The binder, an antibody Fv, covers a surface of a bacterial diguanylate cyclase where strands, helices and loops meet, presenting a mix of nonpolar, polar and charged side chains.

Target sequence: MMSTGIWLAIGCWWRSRGLLRERTRQSDSVGRWGGEEFLVLCPQTGLSQAEIGAERIRDAVGGRDFGLGHRLSLSAGVAELRPDDTPDSLLQRADEALYRAKRSGRDRVCVAP

Starting heavy-chain and light-chain sequences: VH: QVQLVQSGAEVKKPGSSVKVSCKASGGDFLLATISWVRQAPGQGLEWMGWISPLFVTTNYAQKFQGRVIITADESSNTAYMELNSLKSEDTAVYYCAKHYNKIIIYSGRSDHGGLDIWGQGTMVTVSS VL: DIVLTQTPLSLPVSLGDQASISCRSSQSLVFLFGITLLHWYLQKPGQSPKLLIYKVSNRFSGVPDRFSGSGSGTDFTLKISRVEAEDLGVYFCSQADLSFRFTFGAGTKLELK

Nothing here is measured: all structures and effects on binding are a model's predictions. Numbering runs sequentially along each chain, and each round is compared with the parent sequence, the best design so far.

## Round 1: heavy-chain I105P

Proline replaces I105 in CDR-H3. The starting design has no reliable pose, so the isoleucine's contacts are unknown. The variant ranks worse and is dropped. Its placement is also uncertain, but proline lacks a backbone NH, which could hinder pairing with a target strand.

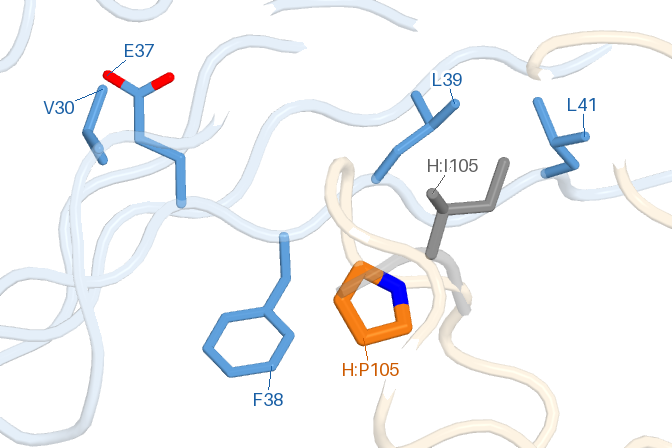
Heavy-chain I105P near target V30, L39 and L41, with the old side chain gray, the new one orange and target residues blue. Here and below, any dashes link polar atoms that lie close in one sampled model; the text counts only contacts that most of the models share.

## Round 2: heavy-chain I104F and Y106D

CDR-H3 gains a ring at one position and trades a ring for an acid at another, with neither old residue reliably placed. This pair ranks worse. The pose stays unresolved, so contacts offer no explanation.

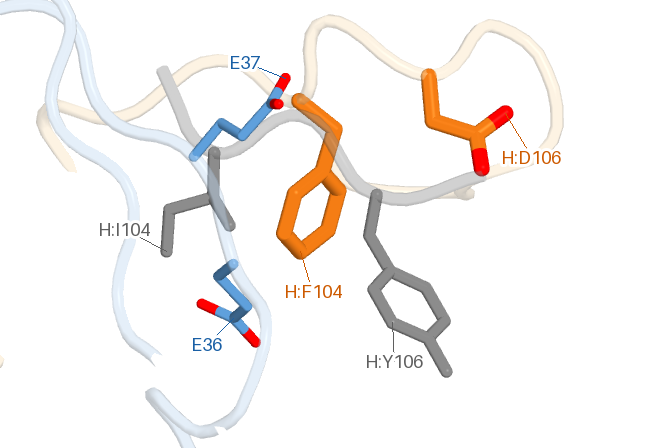
Heavy-chain I104F and Y106D near target E36 and E37, with the old binder overlaid on the new pose.

## Round 3: heavy-chain T57W, light-chain G34Q

Small residues with no established partners grow larger in CDR-H2 and CDR-L1. The result ranks worse, again without a trustworthy pose to explain why, and the starting design remains the parent sequence.

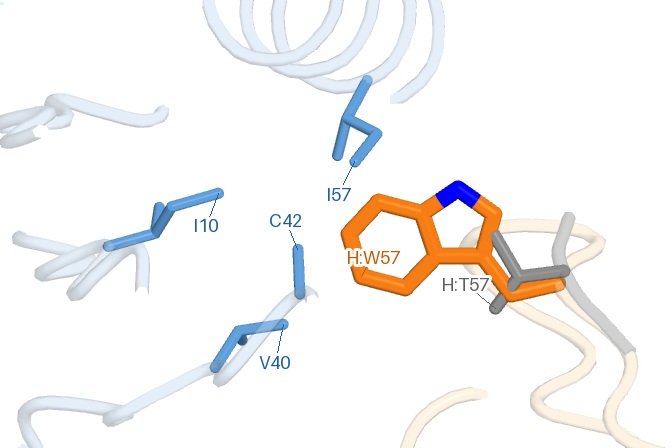
Heavy-chain T57W near target V40, C42 and I57, with the old binder overlaid on the new pose.

## Round 4: light-chain L98S

A CDR-L3 leucine whose contacts are unknown becomes a small, polar serine. The change ranks better and is kept. A credible pose emerges, in which light-chain S98 hydrogen-bonds to target S16 and, through its backbone, to target W13. Serine probably suits this spot because it offers a hydroxyl where leucine offers only nonpolar bulk.

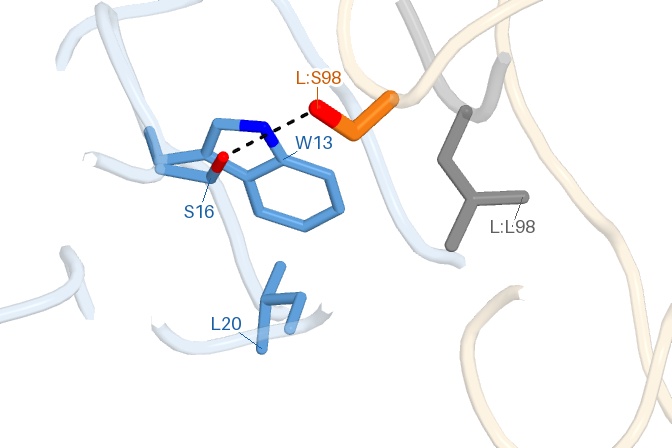
Light-chain L98S beside target W13, S16 and L20.

## Round 5: heavy-chain Y106R and R109P, light-chain S99Y

Heavy-chain Y106 rests against target F38, while heavy-chain R109 has no lasting partner. Light-chain S99 grazes target W14, P43 and Q44. Together the changes rank worse, and the pose becomes uncertain. Losing the ring against F38 is a plausible cause, though the other changes may contribute.

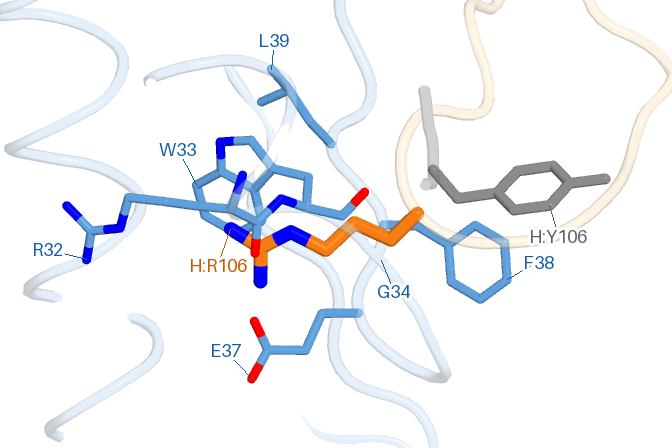
Heavy-chain Y106R overlaid on the earlier pose, near target W33, E37 and F38.

## Round 6: light-chain L32E

Glutamate replaces a CDR-L1 leucine nestled against target L20, L41 and P87. The variant ranks far worse and cannot be reliably placed. Those neighbors are all nonpolar, so the likely cost is burying a charge with nothing to compensate for it.

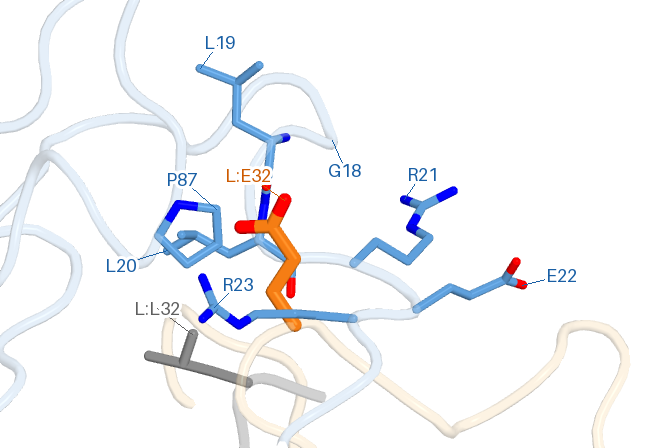
Light-chain L32E overlaid on the earlier pose, near target L20, E22 and P87.

## Round 7: heavy-chain N101P

Proline replaces a CDR-H3 asparagine that only brushes target L41, C42 and P43. It ranks worse. The proline makes no stable contact, although heavy-chain K102 now leans on target L41. Restricting the loop's backbone may cost more than that contact returns.

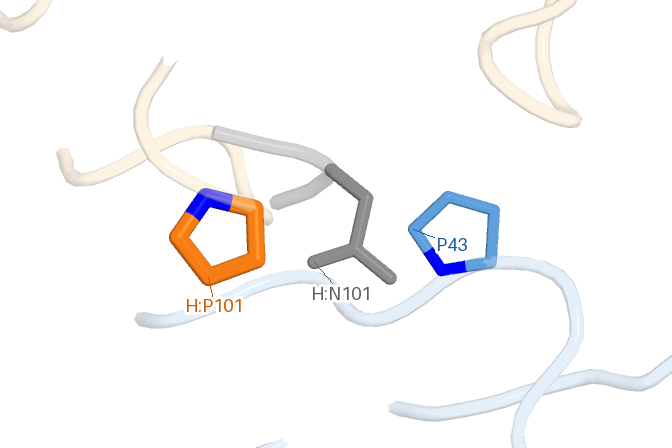
Heavy-chain N101P beside target P43.

## Round 8: heavy-chain L31Y, L54F and I103F

Aliphatic residues become aromatic. Heavy-chain L31 skims target I57, and heavy-chain L54 lies against target G53 and I57 while its backbone hydrogen-bonds to R56. Heavy-chain I103 pairs with the backbone of target L41. The combination ranks far worse, leaving no dependable pose. The rings may crowd the target helix, but no single change can be blamed.

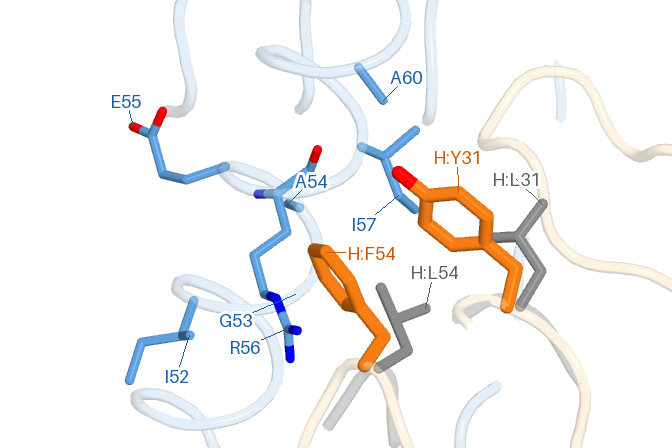
Heavy-chain L31Y and L54F overlaid on the earlier pose, near target G53, R56 and I57.

## Round 9: heavy-chain I105Y, light-chain L32K and F33Y

Heavy-chain I105 meets target L39 through packing and backbone pairing. Light-chain L32 covers target L20, L41 and P87, and light-chain F33 covers target V30, L41 and L91. With these changes the design ranks far worse and loses its defined pose. Each brings polarity to a nonpolar surface, and lysine is a particular suspect given glutamate's effect at the same position.

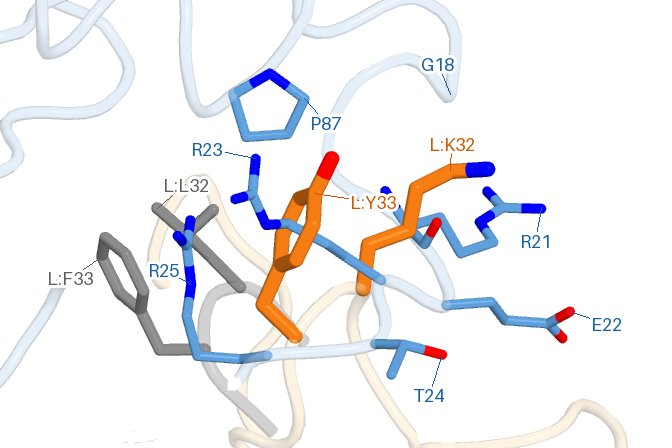
Light-chain L32K and F33Y overlaid on the earlier pose, near target E22, R25 and P87.

## Round 10: light-chain L32I

The leucine against target L20, L41 and P87 becomes its beta-branched isomer. Isoleucine ranks better and joins the parent sequence. It keeps those contacts and adds backbone pairing with L20. Light-chain F33 also gains a backbone hydrogen bond to target E22 and contact with S27. In this sequence context, isoleucine may settle the loop differently while preserving its nonpolar fit.

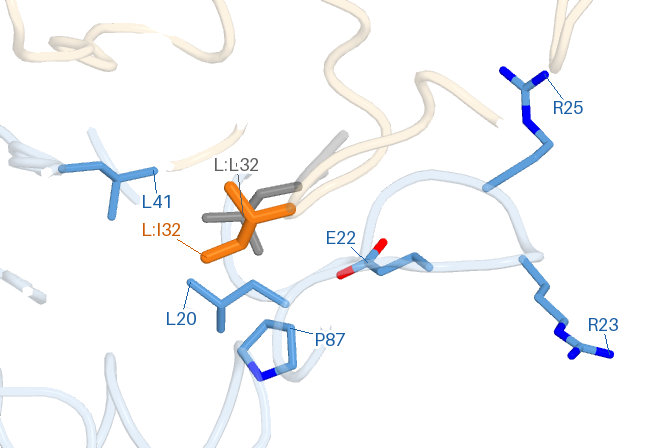
Light-chain L32I among target L20, E22, L41 and P87.

## Round 11: heavy-chain P53S, K102F and I105F

The backbone of heavy-chain P53 hydrogen-bonds to target R56, and heavy-chain K102 lies across target V40 and C42. Heavy-chain I105 touches target V30 and L39, pairing with the latter's backbone. The set ranks better, and all three changes carry forward.

Those contacts persist, and heavy-chain F105 also reaches target L41. Heavy-chain L31 and I104 now pack against target I57 and F38, respectively. Phenylalanine plausibly suits this nonpolar strand, but the credit belongs to the whole set.

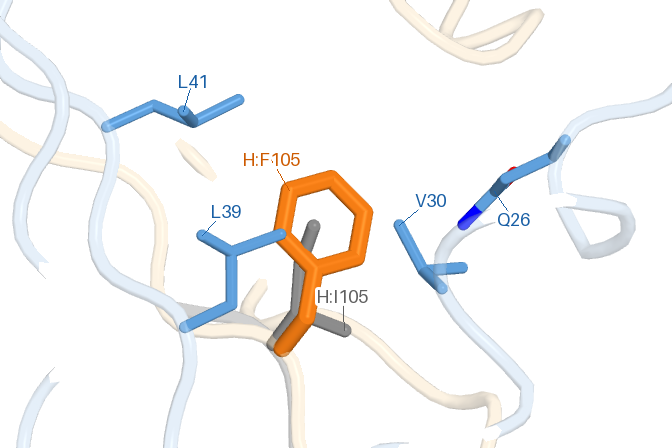
Heavy-chain I105F beside target V30, L39 and L41.

## Round 12: heavy-chain S107R, S110T and L115M

Of these CDR-H3 residues, only S107 steadily engages the target, pairing with the backbone of its W33. The variant ranks about the same and is not kept. Arginine preserves the pairing, presumably because it requires no particular side chain, and the other positions still lack steady partners.

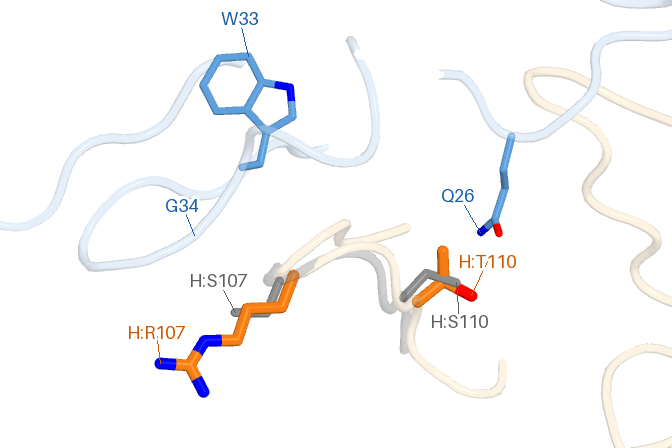
Heavy-chain S107R and S110T near target Q26, W33 and G34.

## Round 13: heavy-chain I103Y and Y106V, light-chain Q27D

Heavy-chain I103 pairs with target L41, heavy-chain Y106 rests on target F38, and light-chain Q27 grazes target R21. These changes rank worse.

The new tyrosine keeps the pairing and adds packing on target C42 and P43, valine still meets F38, and aspartate finds no steady partner. However, heavy-chain L31 and I104 lose their packing on target I57 and F38. Losses elsewhere may outweigh a local gain.

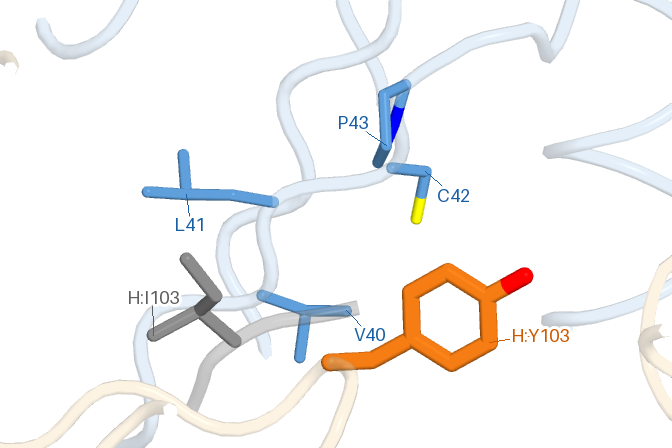
Heavy-chain I103Y beside target L41, C42 and P43.

## Round 14: heavy-chain Y106F and L115M

The tyrosine against target F38 loses its hydroxyl, and a leucine without steady target contacts becomes methionine. The ranking is essentially unchanged, so the parent sequence stays. Phenylalanine touches target G34, G35 and F38, while methionine remains unengaged, suggesting that the ring matters more than the hydroxyl here.

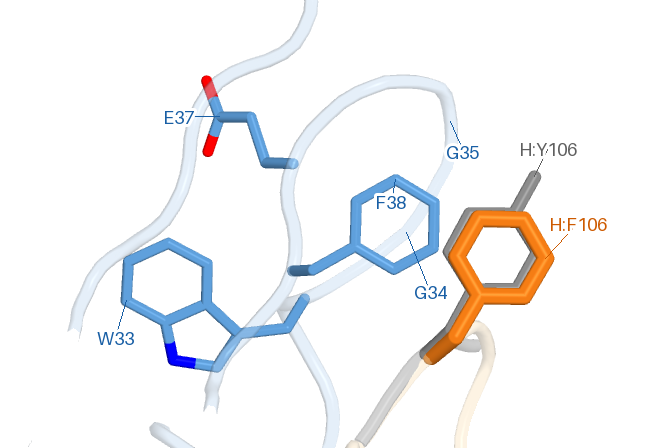
Heavy-chain Y106F beside target G34, G35 and F38.

## Round 15: heavy-chain D111H and H112Y

These changes remove an acid and add a tyrosine at CDR-H3 positions with no consistent target contact. The pair ranks better and is adopted. Neither new residue engages the target steadily, and light-chain F33 loses its hydrogen bond to target E22. Contacts do not explain the gain; an effect on loop shape or charge is possible.

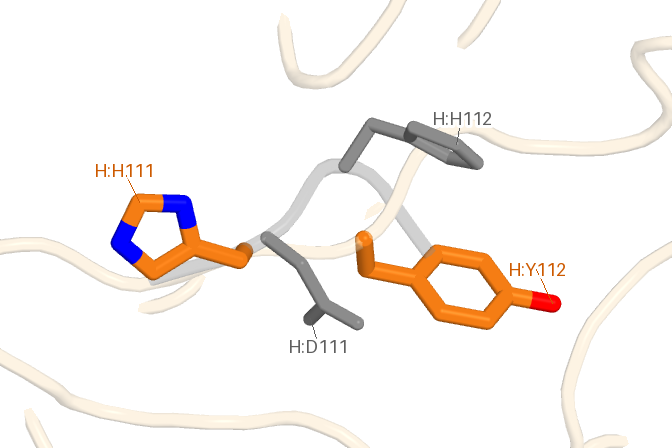
Heavy-chain D111H and H112Y, with no target residue close enough to draw.

## Round 16: light-chain I32L

Leucine returns in place of the isoleucine that covers target L20, L41 and P87 and pairs with L20's backbone. The two rank about level, so isoleucine stays. Leucine retains the packing and adds target W13, but the backbone pairing disappears, as does light-chain F31's packing on target L20. These shifts may cancel, and isoleucine's earlier advantage appears to depend on context.

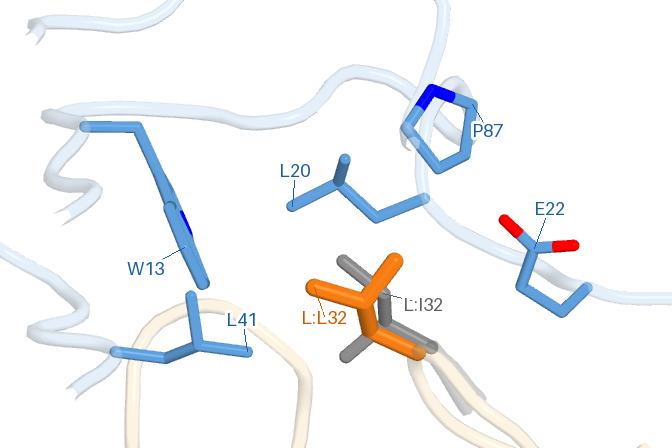
Light-chain I32L among target W13, L20, L41 and P87.

## Round 17: heavy-chain V56G and Y106F

Heavy-chain V56 lightly touches target Q49, I52 and R56. Heavy-chain Y106 now sits against target G34, G35 and F38, hydrogen-bonding to G35's backbone. This variant ranks far worse and has no reliable pose.

Because Y106F is tolerated in round 14, glycine loosening CDR-H2 is a reasonable suspect. Yet the parent sequence has since changed, and losing the tyrosine's hydrogen bond could also matter.

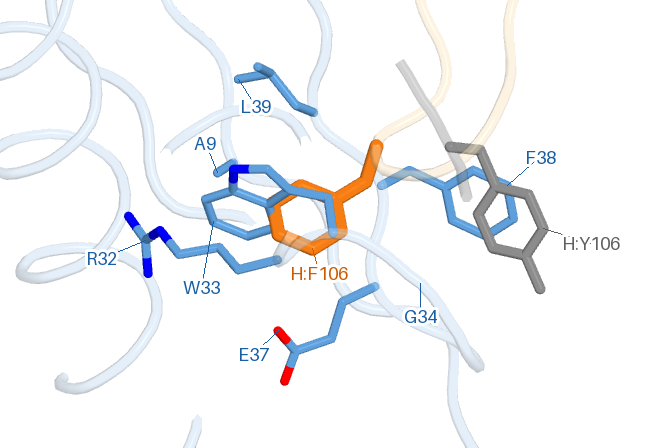
Heavy-chain Y106F overlaid on the earlier pose, near target W33, G34 and F38.

## The resulting design

The best design comes from round 15: VH: QVQLVQSGAEVKKPGSSVKVSCKASGGDFLLATISWVRQAPGQGLEWMGWISSLFVTTNYAQKFQGRVIITADESSNTAYMELNSLKSEDTAVYYCAKHYNFIIFYSGRSHYGGLDIWGQGTMVTVSS VL: DIVLTQTPLSLPVSLGDQASISCRSSQSLVFIFGITLLHWYLQKPGQSPKLLIYKVSNRFSGVPDRFSGSGSGTDFTLKISRVEAEDLGVYFCSQADSSFRFTFGAGTKLELK

It carries heavy-chain P53S, K102F, I105F, D111H and H112Y, plus light-chain L32I and L98S. It ranks far better than the start, and its interface is predicted with confidence.

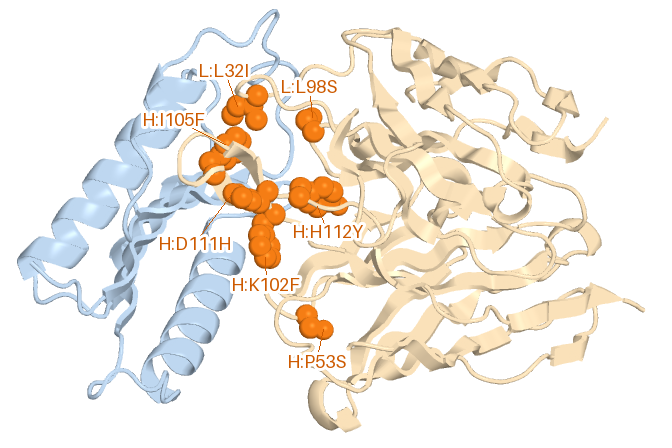
The final complex, with the target pale blue, the binder pale orange and side chains that differ from the start as orange spheres.

## What the target wants

The predictions favor a CDR-H3 whose backbone pairs with the target's: heavy-chain I103, F105 and S107 with target L41, L39 and W33, respectively. Around that pairing they favor rings, with heavy-chain F102 on target V40 and C42, heavy-chain F105 on target V30, L39 and L41, and heavy-chain Y106 on target F38.

In the light chain, they favor isoleucine or leucine at 32 alongside F33, covering the nonpolar patch around target L41 and P87, and a small, polar serine at 98 facing target S16. Along the target helix, heavy-chain L31, L54 and F55 supply nonpolar packing, while heavy-chain framework E74 forms a modelled salt bridge with target R56.

The predictions argue against charge at light-chain 32 and proline at heavy-chain 101 or 105. Less firmly, because the changes come in groups, they discourage losing the ring at heavy-chain 106, adding rings at heavy-chain 31, 54 and 103, or placing glycine at heavy-chain 56.